# Reading an antibody interface on ribosomal protein eL30

The binder covers a mostly helical patch of large ribosomal subunit protein eL30 from Boreoeutheria, where leucine and tyrosine side chains lie among charged ones. Every structure here is predicted, and every outcome is computed from those structures rather than measured.

Target: MKSRKYMLGYKQTLKMIRQGKAKLVILANNCPALRKSEIEYYAMLAKTGVHHYSGNNIELGTACGKYYRVCTLAIIDP

Starting antibody Fv: VH: EVQLVESGGGLMRPGGSLKLSCAASGFTFSRSVMSWVRQTPEKRLEWVAYISLTGSTTYYADTEKGRFTISRDNAKNTLYLQLSSLKIEDTAMYYCVRILVSPKYKFYWGQGTSVTVSS VL: DIKMTQSPSSMYASLGERVTFTCKASQDIDGYLSWFQQRPGKSPKTLIYRSSRLHDGVPSRFSGSGSGQDYSLTISSLEYEDMGVYFCLQAEEDPATFGGGTKLELK

Here is the predicted structure of the unmutated complex.
């Protein structure tokens, strides 16, 4: 697949939600629970969908084609 | 004004069960992260559990090892903690705590309810 | 788990003194540190969030500072109502963890 538009990381995810650009947010299963709860709160306000990924932050990073851990991400263009 | 009033504590024997309640007012309960914190007789504070606004995310401390269940009823503005298989080390004052995640993190404490487990 | 160390476990101070409490984390907590006051027989009350921000209704004689692993709470001029136990909490990682507290008594 050609690159999808998405933003990786906690701060970028929050920024995309607040700007109304996030279509979906994905959270790794081992993302800190308070951080997950914060993102769920902002997503609720913006009416953005939240997907709880079954894999951990290593697996999510690999799924994004990264060699580093990815805890949260926002999909801009599904 | 945020108010959190716990109830349901008491004296129990090991192995018993107890359900704690927290009546909330002064804020939009359904938009708040809620939690339980306990204070042991040695005055140590320990996080017990928390629950996101819809219940989709929960956290439990390792010390309870699946014996406790946090739940909420947003229609009644009430937070619950089901304590099961109680042990002497569960003896504590149990506090209902609202966690404000915007700005992160502000904590609002309840009055506490006492749970004593003794043989 | 991140260990939060508060020392000393107790201290004495006179009215009007400047009092400083310290809290050390076992790793960097990026300023996600809160301070609580517990007066005798009462529930905890939040003083400071995000290491240095005053919680609603808290007198300005309280201030917080620090970064990384090292944090402090200062009372610029001690008042009688400030007696009690002071706890810190980190909320950077699960589980959120408290320090052991520092008891403040009037000299």
């Amino acid at each position: 697949m050609k690159s999808r538009k998405y933003m990786l990381g906690y701060k970028q995810t929050l920024k995309m939600i607040r700007q109304g650009k996030a279509k979906l947010v994905i959270l790794a299963n081992n993302c800190p629970a308070l951080r997950k709860s914060e993102i769920e709160y902002y997503a609720m306000l913006a009416k953005t969908g939240v997907h709880h990924y079954s894999g951990n932050n290593i697996e999510l990073g690999t799924a994004c084609g990264k060699y580093y851990r990815v805890c949260t991400l926002a999909i801009i263009d599904p | 004004e945020v108010q959190l009033v716990e109830s349901g504590g008491g004296l129990m024997r090991p192995g018993g069960s107890l359900k704690l309640s927290c009546a909330a007012s002064g804020f939009t309960f359904s938009r708040s992260v809620m939690s339980w914190v306990r204070q042991t007789p040695e005055k140590r504070l320990e996080w017990v559990a928390y629950i996101s606004l819809t219940g989709s995310t929960t956290y439990y401390a390792d010390t309870e090892k699946g014996r406790f269940t946090i739940s909420r009823d947003n229609a009644k503005n009430t937070l619950y903690l089901q304590l099961s298989s109680l042990k002497i080390e569960d003896t504590a004052m149990y506090y209902c705590v609202r966690i404000l995640v915007s700005p992160k993190y502000k904590f609002y404490w309840g009055q506490g309810t006492s749970v004593t487990v003794s043989s | 788990d991140i260990k939060m160390t508060q020392s000393p476990s107790s201290m004495y101070a006179s009215l009007g003194e400047r009092v400083t409490f310290t809290c050390k984390a076992s790793q960097d907590i990026d300023g996600y540190l809160s301070w609580f006051q517990q007066r005798p027989g009462k529930s905890p009350k939040t003083l400071i969030y995000r290491s240095s921000r005053l919680h609603d209704g808290v007198p300005s004689r309280f201030s917080g500072s620090g970064s990384g692993q090292d944090y402090s709470l200062t009372i610029s001029s001690l008042e009688y109502e400030d007696m009690g136990v002071y706890f810190c909490l980190q909320a950077e990682e699960d589980p959120a963890t408290f320090g052991g507290g520092t008891k403040l008594e009037l000299k």

Numbering runs sequentially along each chain, not by an antibody scheme. Binder residues are marked heavy or light, and unmarked residues belong to the target. The baseline is the best design so far.

## Design 1

Q: With heavy p.Ser52Leu + heavy p.Thr57Ile + heavy p.Ile99Ser, would predicted binding get stronger?

A: No, it is predicted to weaken sharply, and the starting baseline stays. There, heavy Ser52 and Thr57 in CDR-H2 hydrogen-bond to Glu40, while heavy Ile99 in CDR-H3 rests against Leu34. The substitutions remove both hydroxyls and a hydrophobic side chain, but the modelled complex is too uncertain to show which matters.

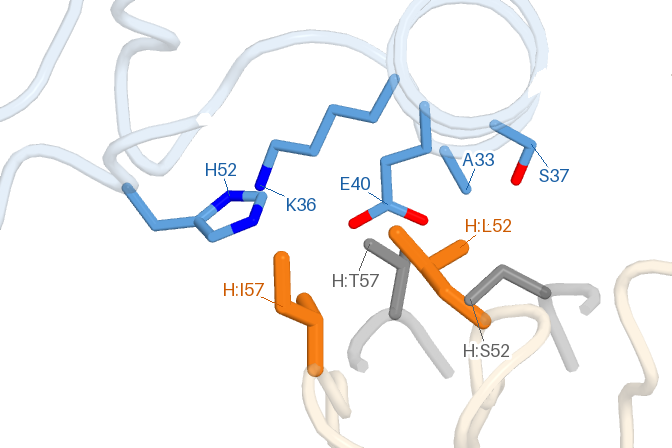
Heavy p.Thr57Ile and p.Ser52Leu near Ala33, Lys36, Ser37 and Glu40, with old side chains gray, new ones orange and target residues blue. In every panel, a dashed line is a polar contact in that particular model; a bond that most other predictions lack is treated as absent in the text.

## Design 2

Q: How does heavy p.Thr57Arg + heavy p.Ser102Ala fare against the baseline?

A: It fares better in the prediction and becomes the baseline. Heavy Arg57 gives up threonine's contacts with Ala33 and Glu40 to lie against His52 and hydrogen-bond to it, despite the like charge of nearby Lys36. Heavy Ala102 in CDR-H3 still touches Tyr41 and Tyr42, without serine's hydrogen bond. Heavy Ser52 and Ser56 also lose their bonds to Glu40. Arginine's reach may explain the gain, though neither substitution is tested alone.

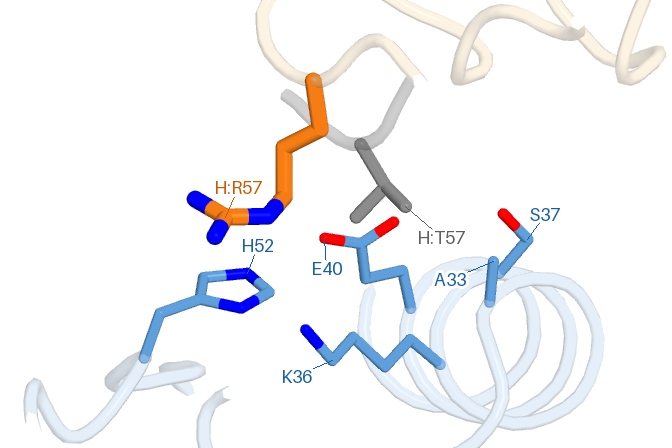
Heavy p.Thr57Arg with Ala33, Lys36, Glu40 and His52.

## Design 3

Q: Suppose we keep only improvements. Does heavy p.Arg31Tyr + heavy p.Phe107Tyr + light p.Ala91Asp qualify?

A: It qualifies; predicted binding goes up, and all three enter the baseline. In CDR-H1, heavy Arg31 touches Tyr41, whereas tyrosine covers both Tyr41 and Met44, plausible partners for an aromatic ring. Light Asp91 in CDR-L3 meets Leu34 more fully than alanine does, and heavy Tyr107 newly grazes it. Heavy Val33 joins them there. Broader packing may be the shared benefit.

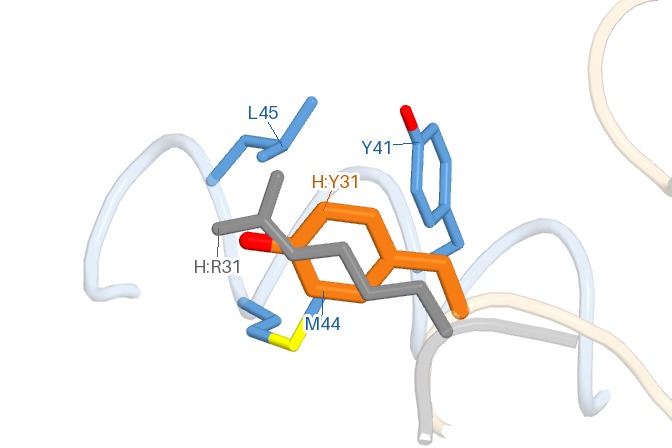
Heavy p.Arg31Tyr with Tyr41, Met44 and Leu45.

## Design 4

Q: Should we consider heavy p.Ile99Val + light p.Glu93Asp a downgrade?

A: No, the prediction is essentially a lateral move, so the baseline stands. Heavy Val99 is one carbon smaller but keeps the Leu34 contact. Light Asp93 in CDR-L3 retains the charge and only brushes Pro32, where glutamate has no lasting contact.

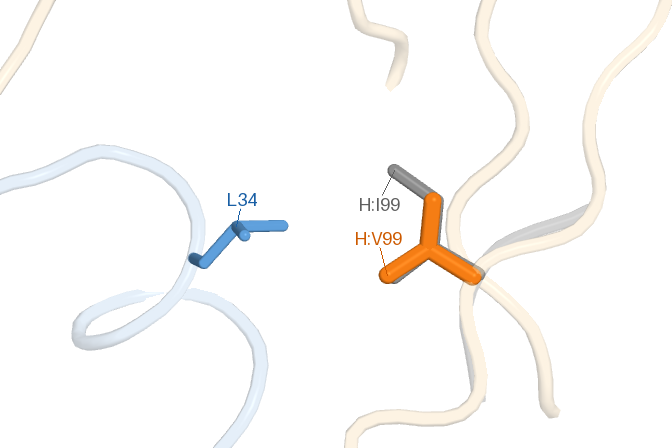
Heavy p.Ile99Val beside Leu34.

## Design 5

Q: Does heavy p.Val33Trp + heavy p.Val101Thr hurt binding?

A: Yes, predicted binding suffers badly, and we keep the baseline. Heavy Val33 in CDR-H1 normally meets Leu34, and heavy Val101 in CDR-H3 lies against Ser37 and Glu38. Tryptophan adds much bulk and threonine adds polarity. Either could disturb the fit, but no reliable binding arrangement emerges to tell us.

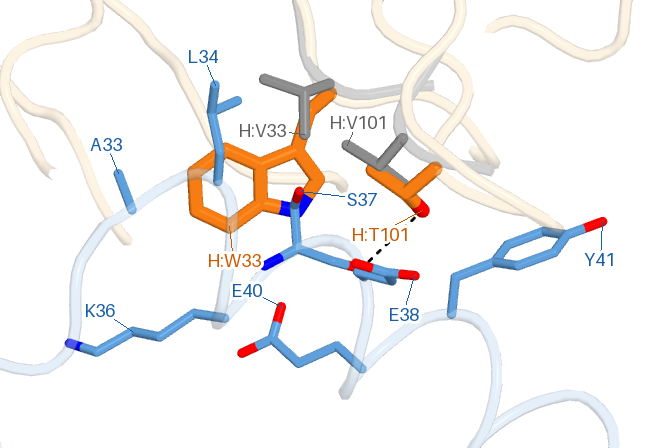
Heavy p.Val101Thr and p.Val33Trp around Leu34, Ser37, Glu38 and Tyr41.

## Design 6

Q: Would heavy p.Tyr31Val + heavy p.Arg57Thr + light p.Glu92Tyr strengthen binding?

A: No, it is expected to weaken instead, leaving the baseline in place. Heavy Val31 keeps Met44 but loses Tyr41, and heavy Thr57 only skims Glu40 and His52, without arginine's hydrogen bond. Light Tyr92 in CDR-L3 gains packing and a backbone hydrogen bond with Arg35, which glutamate merely grazes. The losses apparently outweigh that gain.

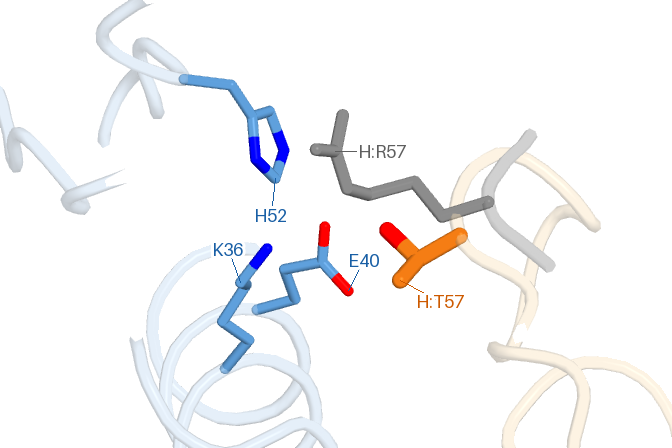
Heavy p.Arg57Thr with Lys36, Glu40 and His52.

## Design 7

Q: How does heavy p.Tyr50Asp + light p.Asp91Glu compare with the baseline?

A: It fares worse in the prediction and is set aside. Heavy Tyr50 in CDR-H2 covers Ala33 and Leu34, while the short, charged aspartate holds neither. Light Glu91, though longer than aspartate, makes less contact with Leu34. Both changes seem to uncover the same hydrophobic spot.

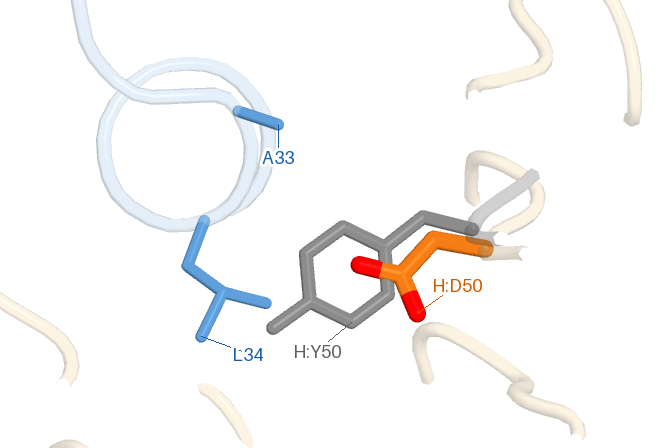
Heavy p.Tyr50Asp beside Ala33 and Leu34.

## Design 8

Q: Does heavy p.Val33Asn + heavy p.Tyr59Trp + heavy p.Ile99Tyr qualify as an improvement?

A: It doesn't; predicted binding drops steeply, and the baseline holds. Two aliphatic neighbours of Leu34 become a polar amide and a large ring, while heavy Tyr59, the CDR-H2 contact with Ala33, grows bulkier. Crowding or mismatched polarity is plausible, but the antibody cannot be placed with confidence.

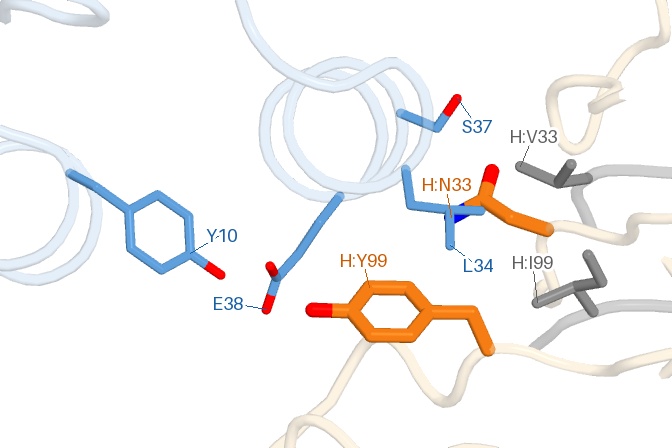
Heavy p.Val33Asn and p.Ile99Tyr with Tyr10, Leu34, Ser37 and Glu38.

## Design 9

Q: Is heavy p.Val33Ile + heavy p.Lys104Gly a downgrade?

A: Yes, a large predicted downgrade, so neither is kept. Heavy Lys104 in CDR-H3 forms a salt bridge with Glu38 and a hydrogen bond to Tyr10; glycine can supply neither. Heavy Ala102 also leaves Tyr41 and Tyr42, suggesting that the loop shifts. Heavy Ile33 keeps Leu34 and adds Ser37, but its own effect is hidden.

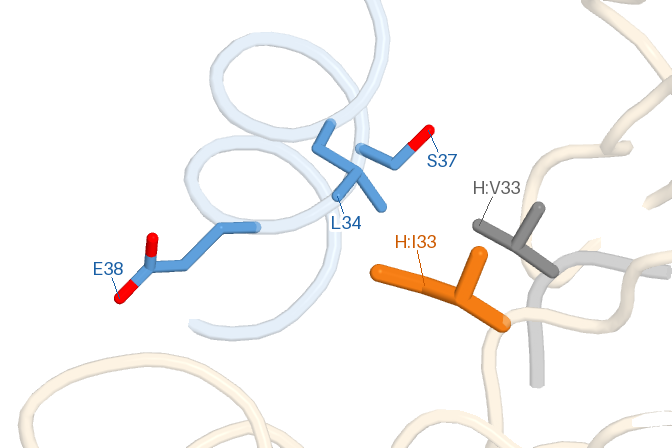
Heavy p.Val33Ile with Leu34, Ser37 and Glu38.

## Design 10

Q: Before we adopt heavy p.Tyr31Asn + heavy p.Arg57Thr + light p.Ser51Ala, does it hurt binding?

A: Yes, predicted binding suffers greatly, and the baseline remains. Heavy Asn31 keeps Tyr41 but loses Met44. Heavy Thr57 abandons His52 for Ala33 and Lys36, and heavy Lys104 loses its salt bridge. Heavy Ser56 regains its bond to Glu40, evidently without making up the difference. Light position 51 in CDR-L2 stays clear of the target throughout.

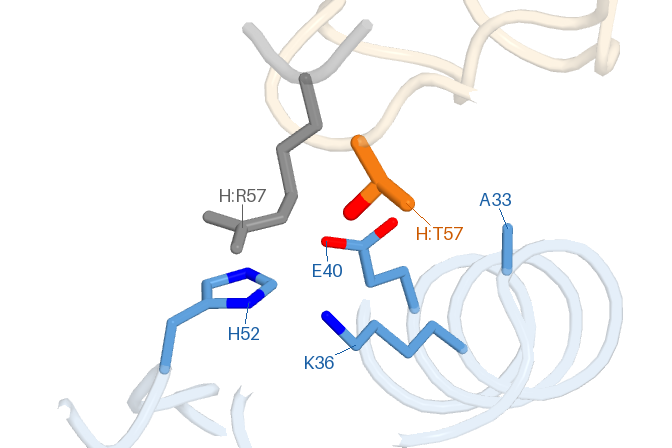
Heavy p.Arg57Thr among Ala33, Lys36, Glu40 and His52.

## Design 11

Q: If the binder carried heavy p.Leu53Ser + heavy p.Val101Asp, would binding get stronger?

A: No, modelled binding becomes far weaker, and we discard both. Serine removes the hydrophobic CDR-H2 side chain that leans on Tyr41. Aspartate puts a negative charge where valine touches Glu38, which could cause repulsion. With no dependable model of the complex, both explanations remain inferences.

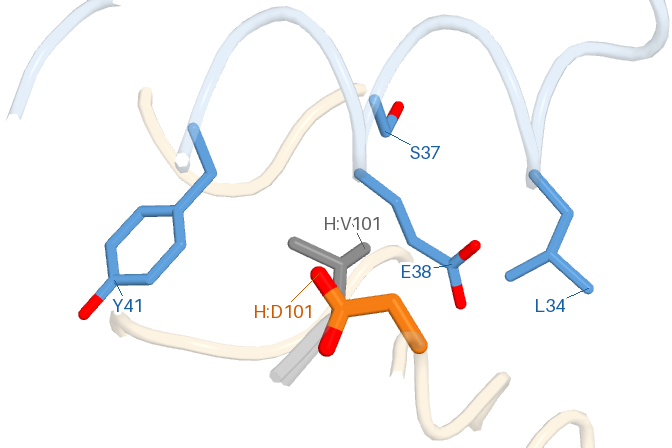
Heavy p.Val101Asp with Leu34, Ser37, Glu38 and Tyr41.

## Design 12

Q: How does heavy p.Lys104Tyr + light p.Tyr32Ile fare?

A: It is predicted to fare worse, so the baseline stays. Heavy Tyr104 lacks lysine's charge and engages neither Glu38 nor Tyr10. In CDR-L1, light Ile32 loses tyrosine's faint contacts with Tyr10 and Arg35. The lysine's polar interactions look like the larger loss.

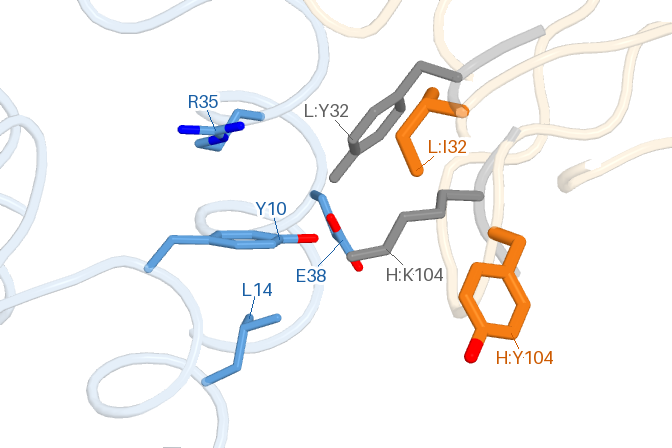
Heavy p.Lys104Tyr and light p.Tyr32Ile with Tyr10, Leu14, Arg35 and Glu38.

## Design 13

Q: Does heavy p.Tyr59Arg + light p.Tyr32Arg earn a place as an improvement?

A: It doesn't; computed binding goes down, and the baseline stands. Heavy Arg59 still touches Ala33 but brings positive charge near Lys36. Light Arg32 hydrogen-bonds to Tyr10 but sits near Arg35, while heavy Lys104 loses both partners. Repulsion and that loss may outweigh the new hydrogen bonds, including those from heavy Arg57 and Tyr105.

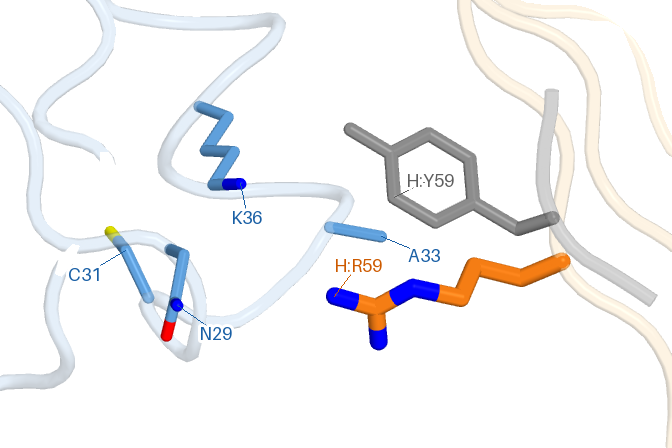
Heavy p.Tyr59Arg with Asn29, Cys31, Ala33 and Lys36.

## Design 14

Q: Should heavy p.Ile99Val + light p.Ser51Ala + light p.Glu93Asp count as a downgrade?

A: No, it is predicted to be about level, and the baseline is retained. Heavy Val99 again preserves the Leu34 contact, and light Asp93 just reaches Pro32. The only addition to design 4 is light p.Ser51Ala, which touches no target residue and appears neutral. It is therefore an unlikely cause of the drop in design 10.

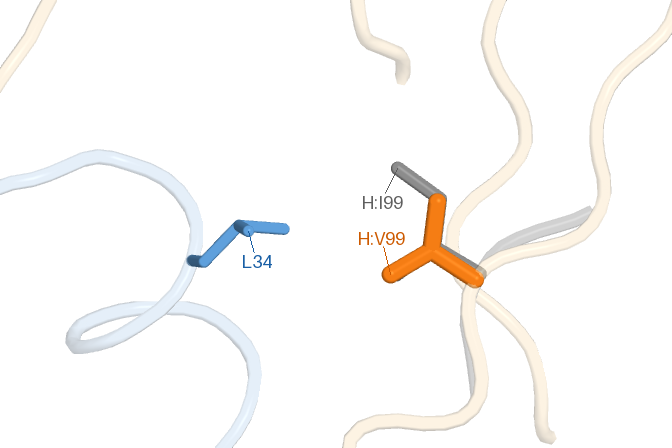
Heavy p.Ile99Val next to Leu34.

## Design 15

Q: Does heavy p.Tyr31Phe + heavy p.Lys104Tyr + light p.Tyr32Phe hurt binding?

A: Yes, predicted binding suffers, and none is carried forward. Both phenylalanines preserve the tyrosines' contacts, heavy Phe31 with Tyr41 and Met44, and light Phe32 faintly with Tyr10 and Arg35. Heavy Tyr104 again loses Glu38 and Tyr10, making it the likeliest cause, even though heavy Tyr105 now hydrogen-bonds to Glu38.

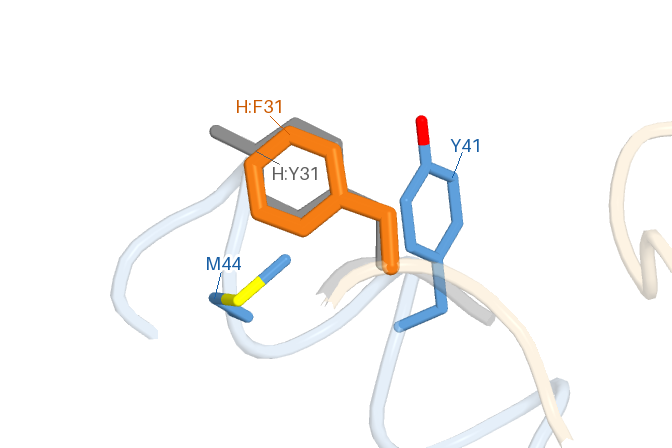
Heavy p.Tyr31Phe with Tyr41 and Met44.

## Design 16

Q: Would heavy p.Tyr31Glu + heavy p.Val33Ile + heavy p.Tyr105Leu strengthen binding?

A: No, it is predicted to weaken greatly, so the baseline holds. Heavy Glu31 leaves Tyr41 and Met44, a poor setting for a carboxylate. Heavy Ile33 trades Leu34 for Ser37, and heavy Leu105 in CDR-H3 loses tyrosine's contact with Leu34. Heavy Leu53 and Lys104 also lose their partners, suggesting widespread disruption.

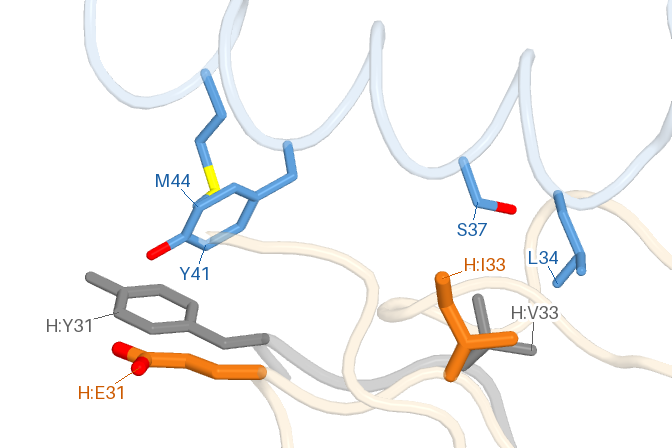
Heavy p.Val33Ile and p.Tyr31Glu with Leu34, Ser37, Tyr41 and Met44.

## What the target asks of a binder

The best overall is design 3, carrying heavy p.Arg31Tyr + heavy p.Thr57Arg + heavy p.Ser102Ala + heavy p.Phe107Tyr + light p.Ala91Asp. It is predicted to bind far better than the start, with moderate confidence in its interface.

Final sequence: VH: EVQLVESGGGLMRPGGSLKLSCAASGFTFSYSVMSWVRQTPEKRLEWVAYISLTGSRTYYADTEKGRFTISRDNAKNTLYLQLSSLKIEDTAMYYCVRILVAPKYKYYWGQGTSVTVSS VL: DIKMTQSPSSMYASLGERVTFTCKASQDIDGYLSWFQQRPGKSPKTLIYRSSRLHDGVPSRFSGSGSGQDYSLTISSLEYEDMGVYFCLQDEEDPATFGGGTKLELK

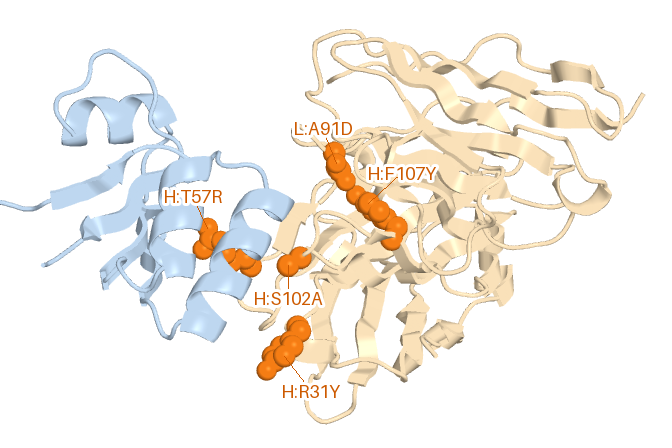
The whole final complex, with the target pale blue, the binder pale orange and side chains that differ from the start as orange spheres.

The predictions favor enclosing Leu34 with compact aliphatic side chains at heavy 33 and 99, tyrosines at heavy 50 and 105, and light Asp91. Valine is the only residue seen in a leading design at heavy 33, whereas heavy 99 accepts isoleucine or valine.

Along the Tyr41, Tyr42 and Met44 face, they favor a ring at heavy 31, leucine at heavy 53 and a small residue at heavy 102, with heavy Val101 beside Ser37 and Glu38. The favored polar contacts are heavy Lys104 with Glu38 and Tyr10, heavy Arg57 with His52, and light Asp94 with the Ala33 backbone. Hydrogen bonds to Glu40 appear dispensable.

The predictions argue against losing heavy Lys104, crowding or uncovering Leu34, placing acid near Glu38, and adding further positive charge near Arg35 and Lys36. Because substitutions come in groups, these preferences for individual positions remain inferences.